User: The target is a T2SS substrate NttA domain-containing protein from Gammaproteobacteria.

Target sequence: MKNIIFTTLLLASVSIQAQEVSKEQWVAGMKTALPAHFCQQAQYFRQCFNVTAIECEEVAASTTRICLNELNSQIPITLVQPRDGTMWGSKVGACAGTAYETSLIRKRIANDKCNNISNWQ

Starting minibinder: NKLLNFFILIAVMFLEKGAKDLSEDEMLEMVKEKAEENGIDFDKYKDDFKDLIKKIKKALKEQ

Folding the sequences together gives this model.
């Protein structure tokens, strides 16, 4: 009786850990997800740059791939969601956002909304 | 970023499962269920999720 209860508790613990994702799967998802996120109509990278949706997506896709390559050796082979996805999503996002801004600096729209970082977190 | 991580979760889920046989409406319903589980306001981002789904289907076809 006590041994069965102990085994059942271990199975519940395994269920909590079922959010593991391989690096390869996570990177593949990121290549689609990050440009799509950056280029949502309400996002900083759309609102604060004089770009079309297509131009935003093309630049964001390019910078995402560059940053995934640059960070490749640091990304864990297995990611435990949501913490690893959040942390590495932030690291890749910061890299890609910087590269996006550098690539499109001449198209940057400077106004009170765009220059207030609290609007874009 | 909570929304970015949700976009990643959705893209990974559909690319992993090979969602080529699912309609966009079926995929959108699955996104709604996942949004509720993750504390994401589905109605606020519904059009963005529709757009993400189209991009995921394009990526699946290029496999």

Reply: All structures and outcomes here are computed predictions, not laboratory measurements.

User: The first step is Val12Thr, in the binder's first helix, where valine touches target Val21. Is predicted binding tightened or loosened?

Reply: Loosened, by the look of it, so the start remains the working design. Threonine still touches Val21, but its hydroxyl probably suits that hydrophobic neighbor less well than a methyl group does.

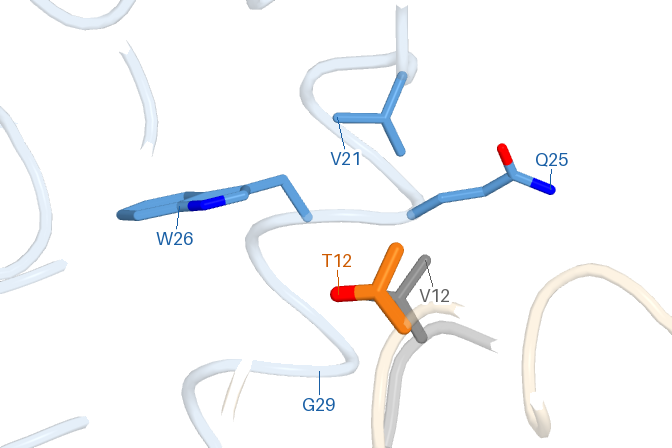
Val12Thr, with the old side chain gray, the new one orange, and target Val21, Gln25 and Trp26 blue. These views use one predicted model apiece and draw its polar contacts as dashes; the text follows the consensus of the predictions, so the two can differ.

User: Binder Leu4 rests against target Leu34 and His37. Does Leu4Val compromise predicted binding?

Reply: Yes, severely. No reliable bound arrangement emerges. Valine may be too short to reach those partners, and its branching near the backbone is less favorable in a helix.

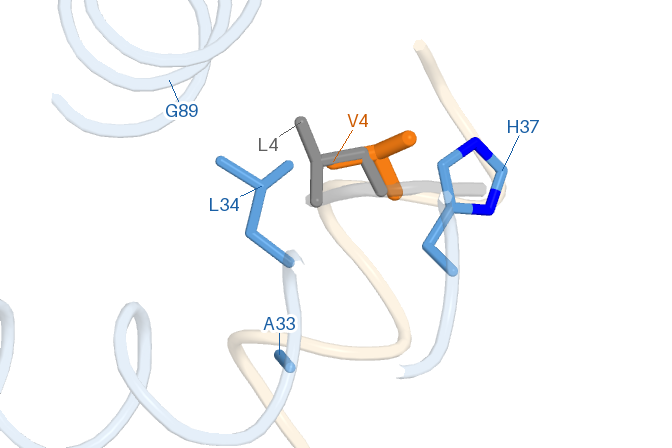
Leu4Val beside target Ala33, Leu34 and His37.

User: Binder Phe7 lies across target Ala33, Ala36, His37 and Gln40. Is Phe7Val predicted to be affinity-enhancing, affinity-reducing or neutral?

Reply: Strongly affinity-reducing in the prediction, with no convincing placement of the binder. Valine probably cannot cover the surface that the broad ring spans.

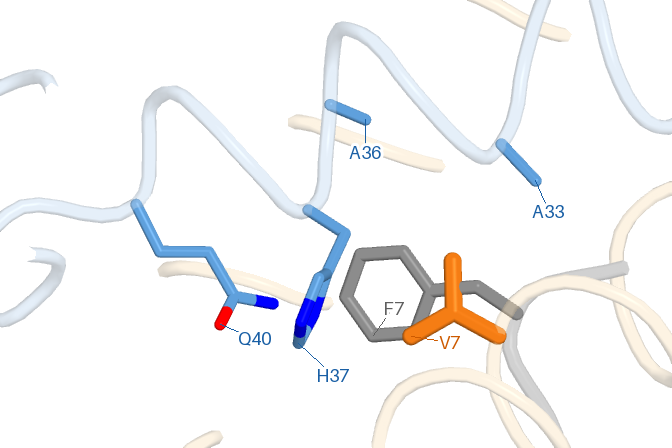
Phe7Val with target Ala33, Ala36, His37 and Gln40.

User: If Val12Glu replaces the binder valine touching target Val21, is the modelled complex more or less stable?

Reply: Far less stable, and its predicted geometry becomes uncertain. Burying a negative charge against a hydrophobic patch is likely costly.

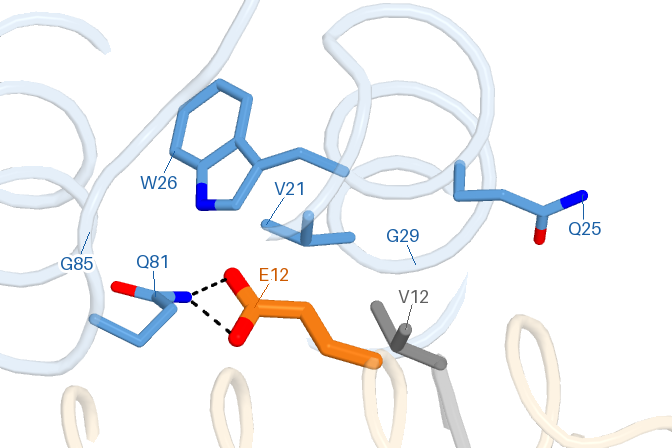
Val12Glu near target Val21, Gln25 and Trp26.

User: Binder Ala11 sits against target Gly29. With Ala11Lys, is binding expected to tighten or loosen?

Reply: It is expected to loosen greatly, with no dependable docking. Glycine lacks a side chain, letting the helices approach closely and presumably leaving no room for lysine.

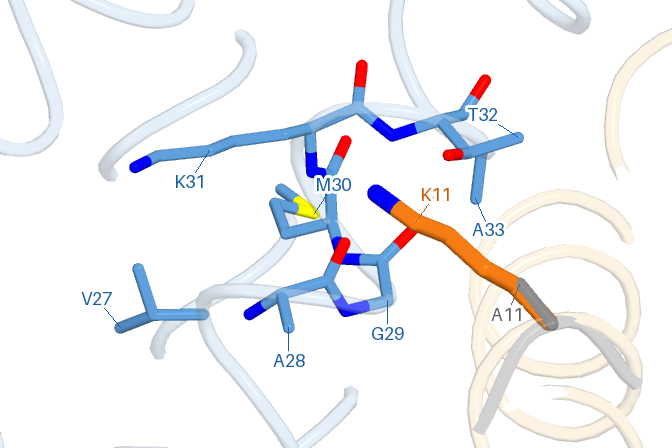
Ala11Lys laid onto the earlier design's pose, with target Ala28, Gly29 and Thr32.

User: Does Phe7His, changing the binder ring over target Ala33, Ala36, His37 and Gln40, compromise binding?

Reply: Yes, predicted binding weakens. Histidine hydrogen-bonds to target His37 and Gln40, but packs only against His37. Binder Lys55 gains contact with target Ala36, while binder Asp48 loses its hydrogen bond to Gln40. The new bonds apparently do not repay these losses.

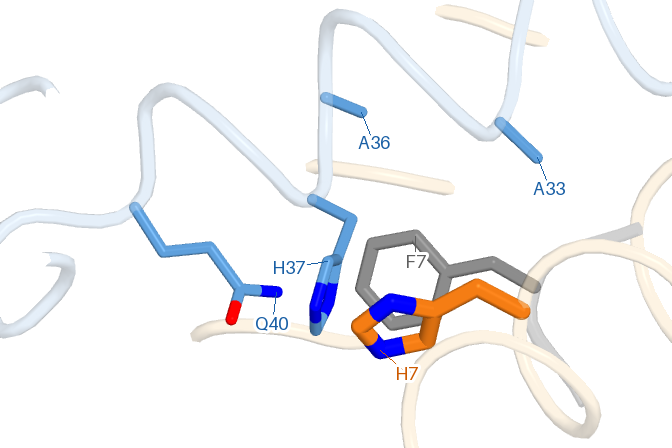
Phe7His facing target Ala33, Ala36, His37 and Gln40.

User: Binder Leu3 leans on target His37. How would you classify Leu3Ala for predicted affinity?

Reply: Sharply affinity-reducing, with no trustworthy complex predicted. Alanine's lone methyl probably leaves the histidine ring uncovered.

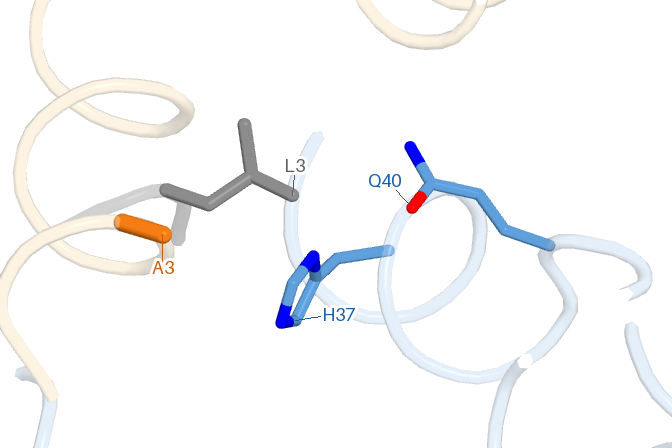
Leu3Ala beside target His37 and Gln40.

User: If Leu3Val goes in at that same contact with target His37, is the complex more or less stable?

Reply: Much less stable, as modelled, and again the binder has no clear placement. Hydrophobicity alone seems insufficient, so leucine's reach and shape probably matter.

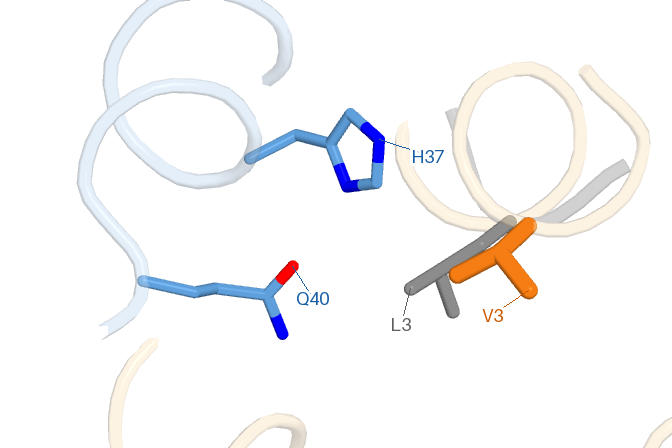
Leu3Val beside target His37 and Gln40.

User: Binder Glu16, late in the first helix, touches target Gln25. Does Glu16Gln tighten or loosen predicted binding?

Reply: It appears to tighten it, and the replacement enters the working design. Glutamine only grazes target Val21 and Gln25, so contacts do not explain the gain. Removing a negative charge near target Glu20 may help.

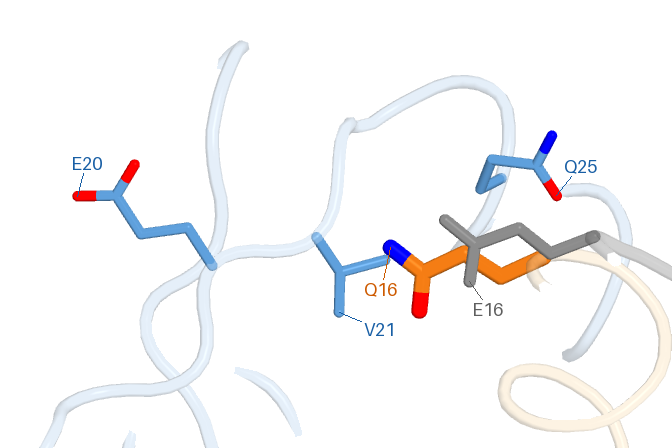
Glu16Gln with target Glu20, Val21 and Gln25.

User: Tyr45, in the binder's third helix, just brushes target Gln40. Does Tyr45His compromise binding relative to the new working design?

Reply: Yes, the prediction worsens, so tyrosine stays. Histidine makes no consistent target contact. So faint an interaction explains little, though tyrosine might support the binder's own fold.

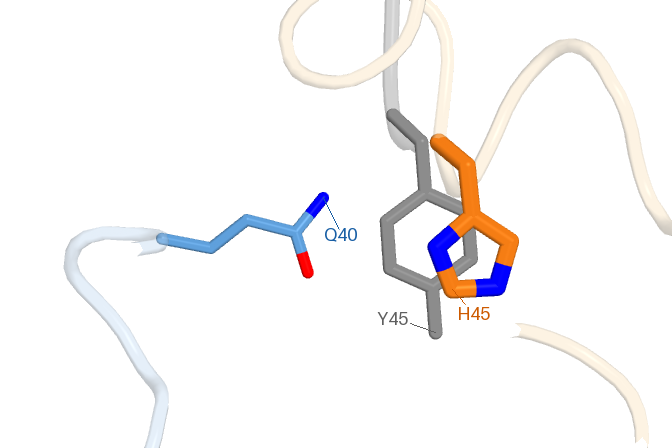
Tyr45His with target Gln40.

User: Binder Asn5 touches target Thr86. Is Asn5Asp affinity-enhancing, affinity-reducing or neutral?

Reply: Affinity-enhancing in the prediction, and it is carried forward. Aspartate keeps the contact and adds a hydrogen bond to Thr86, while binder Asn1 gains one to target His37. The carboxylate is plausibly a better hydrogen-bond acceptor than the amide.

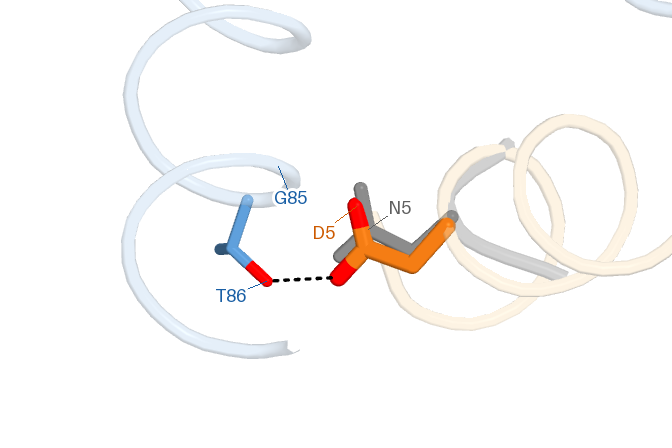
Asn5Asp next to target Gly85 and Thr86.

User: Binder Val12 now touches target Val21 and Trp26. If Val12Thr goes into this working design, is the complex more or less stable?

Reply: Predicted to be far less stable, so valine stays. Threonine keeps only Trp26. Binder Gln16 picks up target Val21, but binder Asn1, Phe7 and Ile8 lose their links to target His37, Ala36 and Ala33, respectively. Polarity here may unsettle the seating of the whole helix.

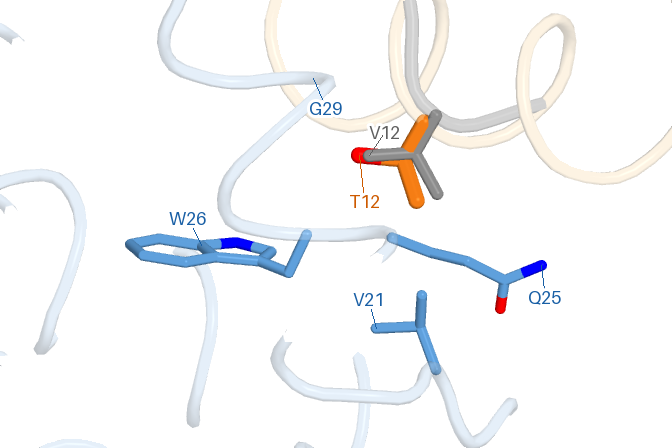
Val12Thr among target Val21, Gln25 and Trp26.

User: Binder Leu15 rests on target Ala28. With Leu15Ile, is predicted binding tightened or loosened?

Reply: Tightened, by the look of it, and the working design takes it on. Isoleucine keeps Ala28 and adds target Gln25. Branching closer to the backbone seems to fit this part of the target helix better.

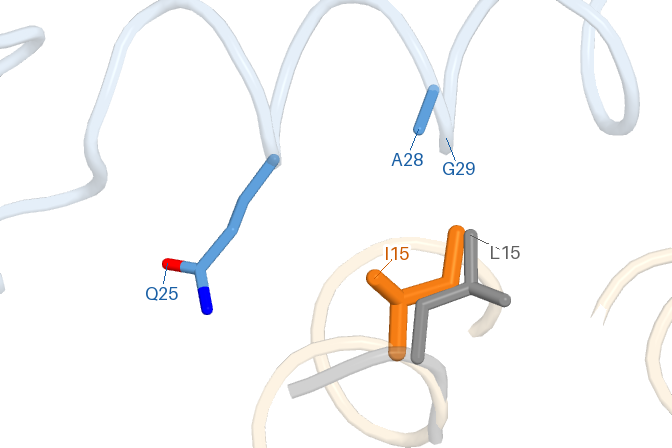
Leu15Ile with target Gln25, Ala28 and Gly29.

User: Leu3Tyr replaces the binder leucine against target His37 with an aromatic ring. Does it compromise predicted binding?

Reply: Yes, heavily. Tyrosine keeps His37 and both touches and hydrogen-bonds to target Gln40. However, the hydrogen bonds from binder Asn1 to His37 and binder Asp48 to Gln40 disappear. The ring may displace those partners, a cost apparently not offset by binder Asp51 no longer sitting near the like charge of target Glu57.

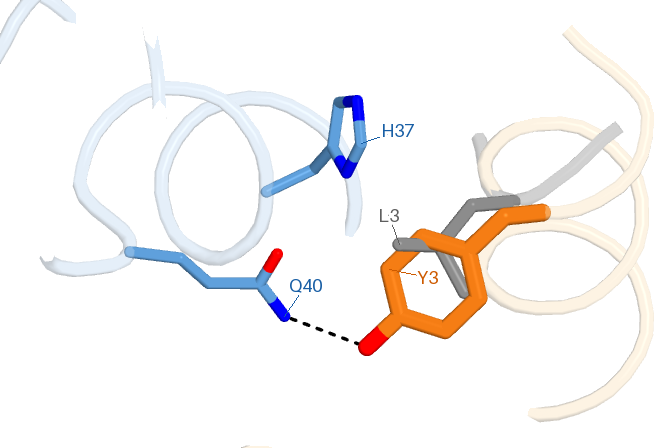
Leu3Tyr beside target His37 and Gln40.

User: Binder Gln16 now lies against target Val21 and Gln25. How would you classify Gln16Arg?

Reply: Strongly affinity-reducing, as computed. Arginine touches target Gln19 and Gln25 and hydrogen-bonds to the latter, but leaves Val21, and binder Ile15 loses Gln25. The longer side chain may disturb its neighbor's packing.

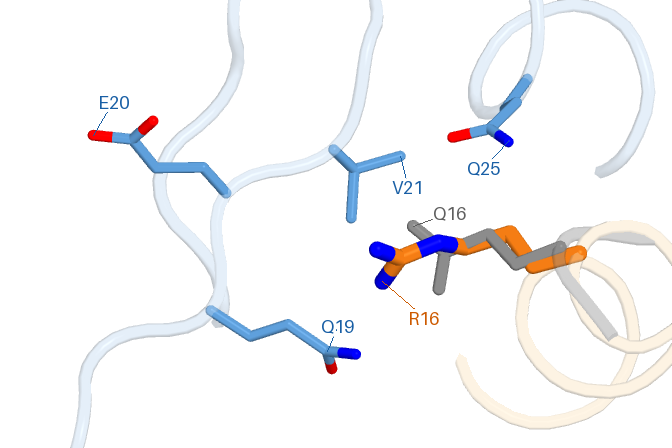
Gln16Arg near target Gln19, Glu20, Val21 and Gln25.

User: If Gln16Phe goes into that spot against target Val21 and Gln25, is the complex more or less stable?

Reply: Much less stable in the prediction. Phenylalanine keeps both contacts, yet binder Ile15 again loses Gln25. Two chemically different side chains share that effect, suggesting that bulk is the problem.

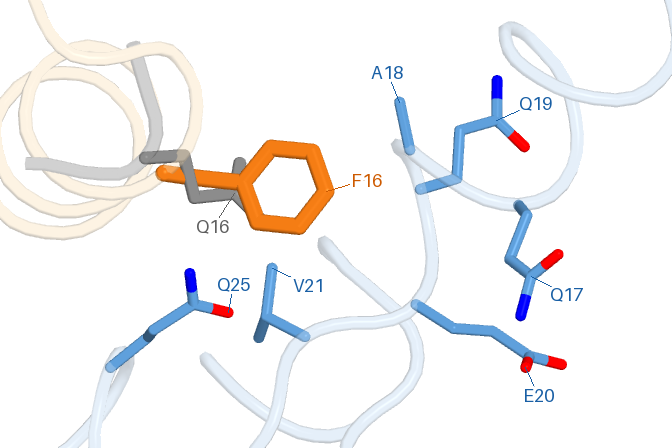
Gln16Phe near target Gln19, Glu20, Val21 and Gln25.

User: With Leu4His, at the binder's contact with target Leu34 and His37, is predicted binding tightened or loosened?

Reply: Greatly loosened, with no credible bound structure predicted. Like the shorter valine, a polar ring probably cannot reproduce leucine's hydrophobic fit.

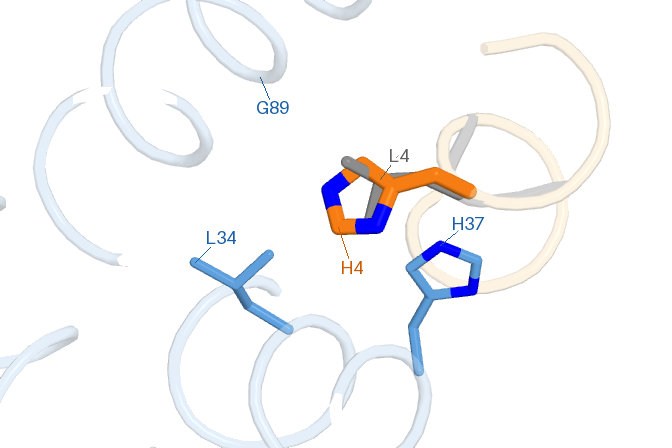
Leu4His laid onto the earlier design's pose, with target Leu34, His37 and Gly89.

User: Which design comes out best overall?

Reply: The one carrying Glu16Gln, Asn5Asp and Leu15Ile, which is predicted to bind far better than the start and has a confidently modelled interface.

Final sequence: NKLLDFFILIAVMFIQKGAKDLSEDEMLEMVKEKAEENGIDFDKYKDDFKDLIKKIKKALKEQ

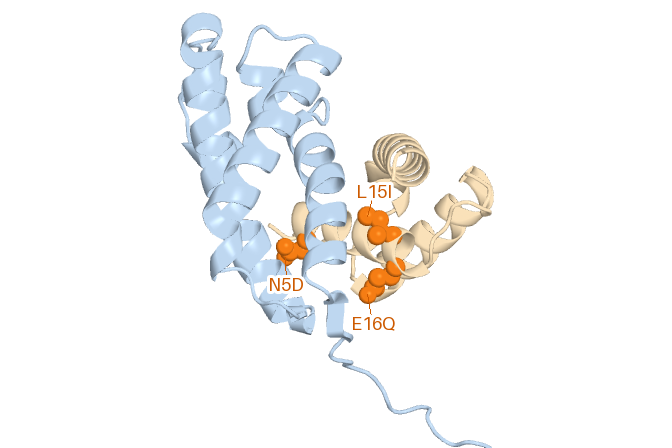
The final complex, with the target pale blue, the binder pale orange, and side chains differing from the start as orange spheres.

User: What does this target want from a binder?

Reply: The predictions favor a closely fitted hydrophobic face on the binder's first helix. Leu3, Leu4 and aromatic Phe7 gather around target His37, Ile8 meets target Trp26 and Met30, and small Ala11 faces target Gly29. Nonpolar Val12 covers target Val21 and Trp26, and Ile15 spans target Gln25 and Ala28.

At the edges, they favor the hydrogen-bond acceptor Asp5 by target Thr86, and neutral, moderately sized Gln16 by target Val21 and Gln25. On the binder's third helix, Tyr45 is preferred to histidine. Binder Asp48 hydrogen-bonds to target Gln40 and binder Lys55 forms a salt bridge with target Glu57, though neither is varied here, nor is Ile8.

In the binder, the predictions disfavor shortening positions 3, 4 or 7, adding polarity at 4, 7 or 12, and enlarging 3, 11 or 16. They also disfavor new hydrogen bonds that come at the expense of existing packing or neighboring bonds.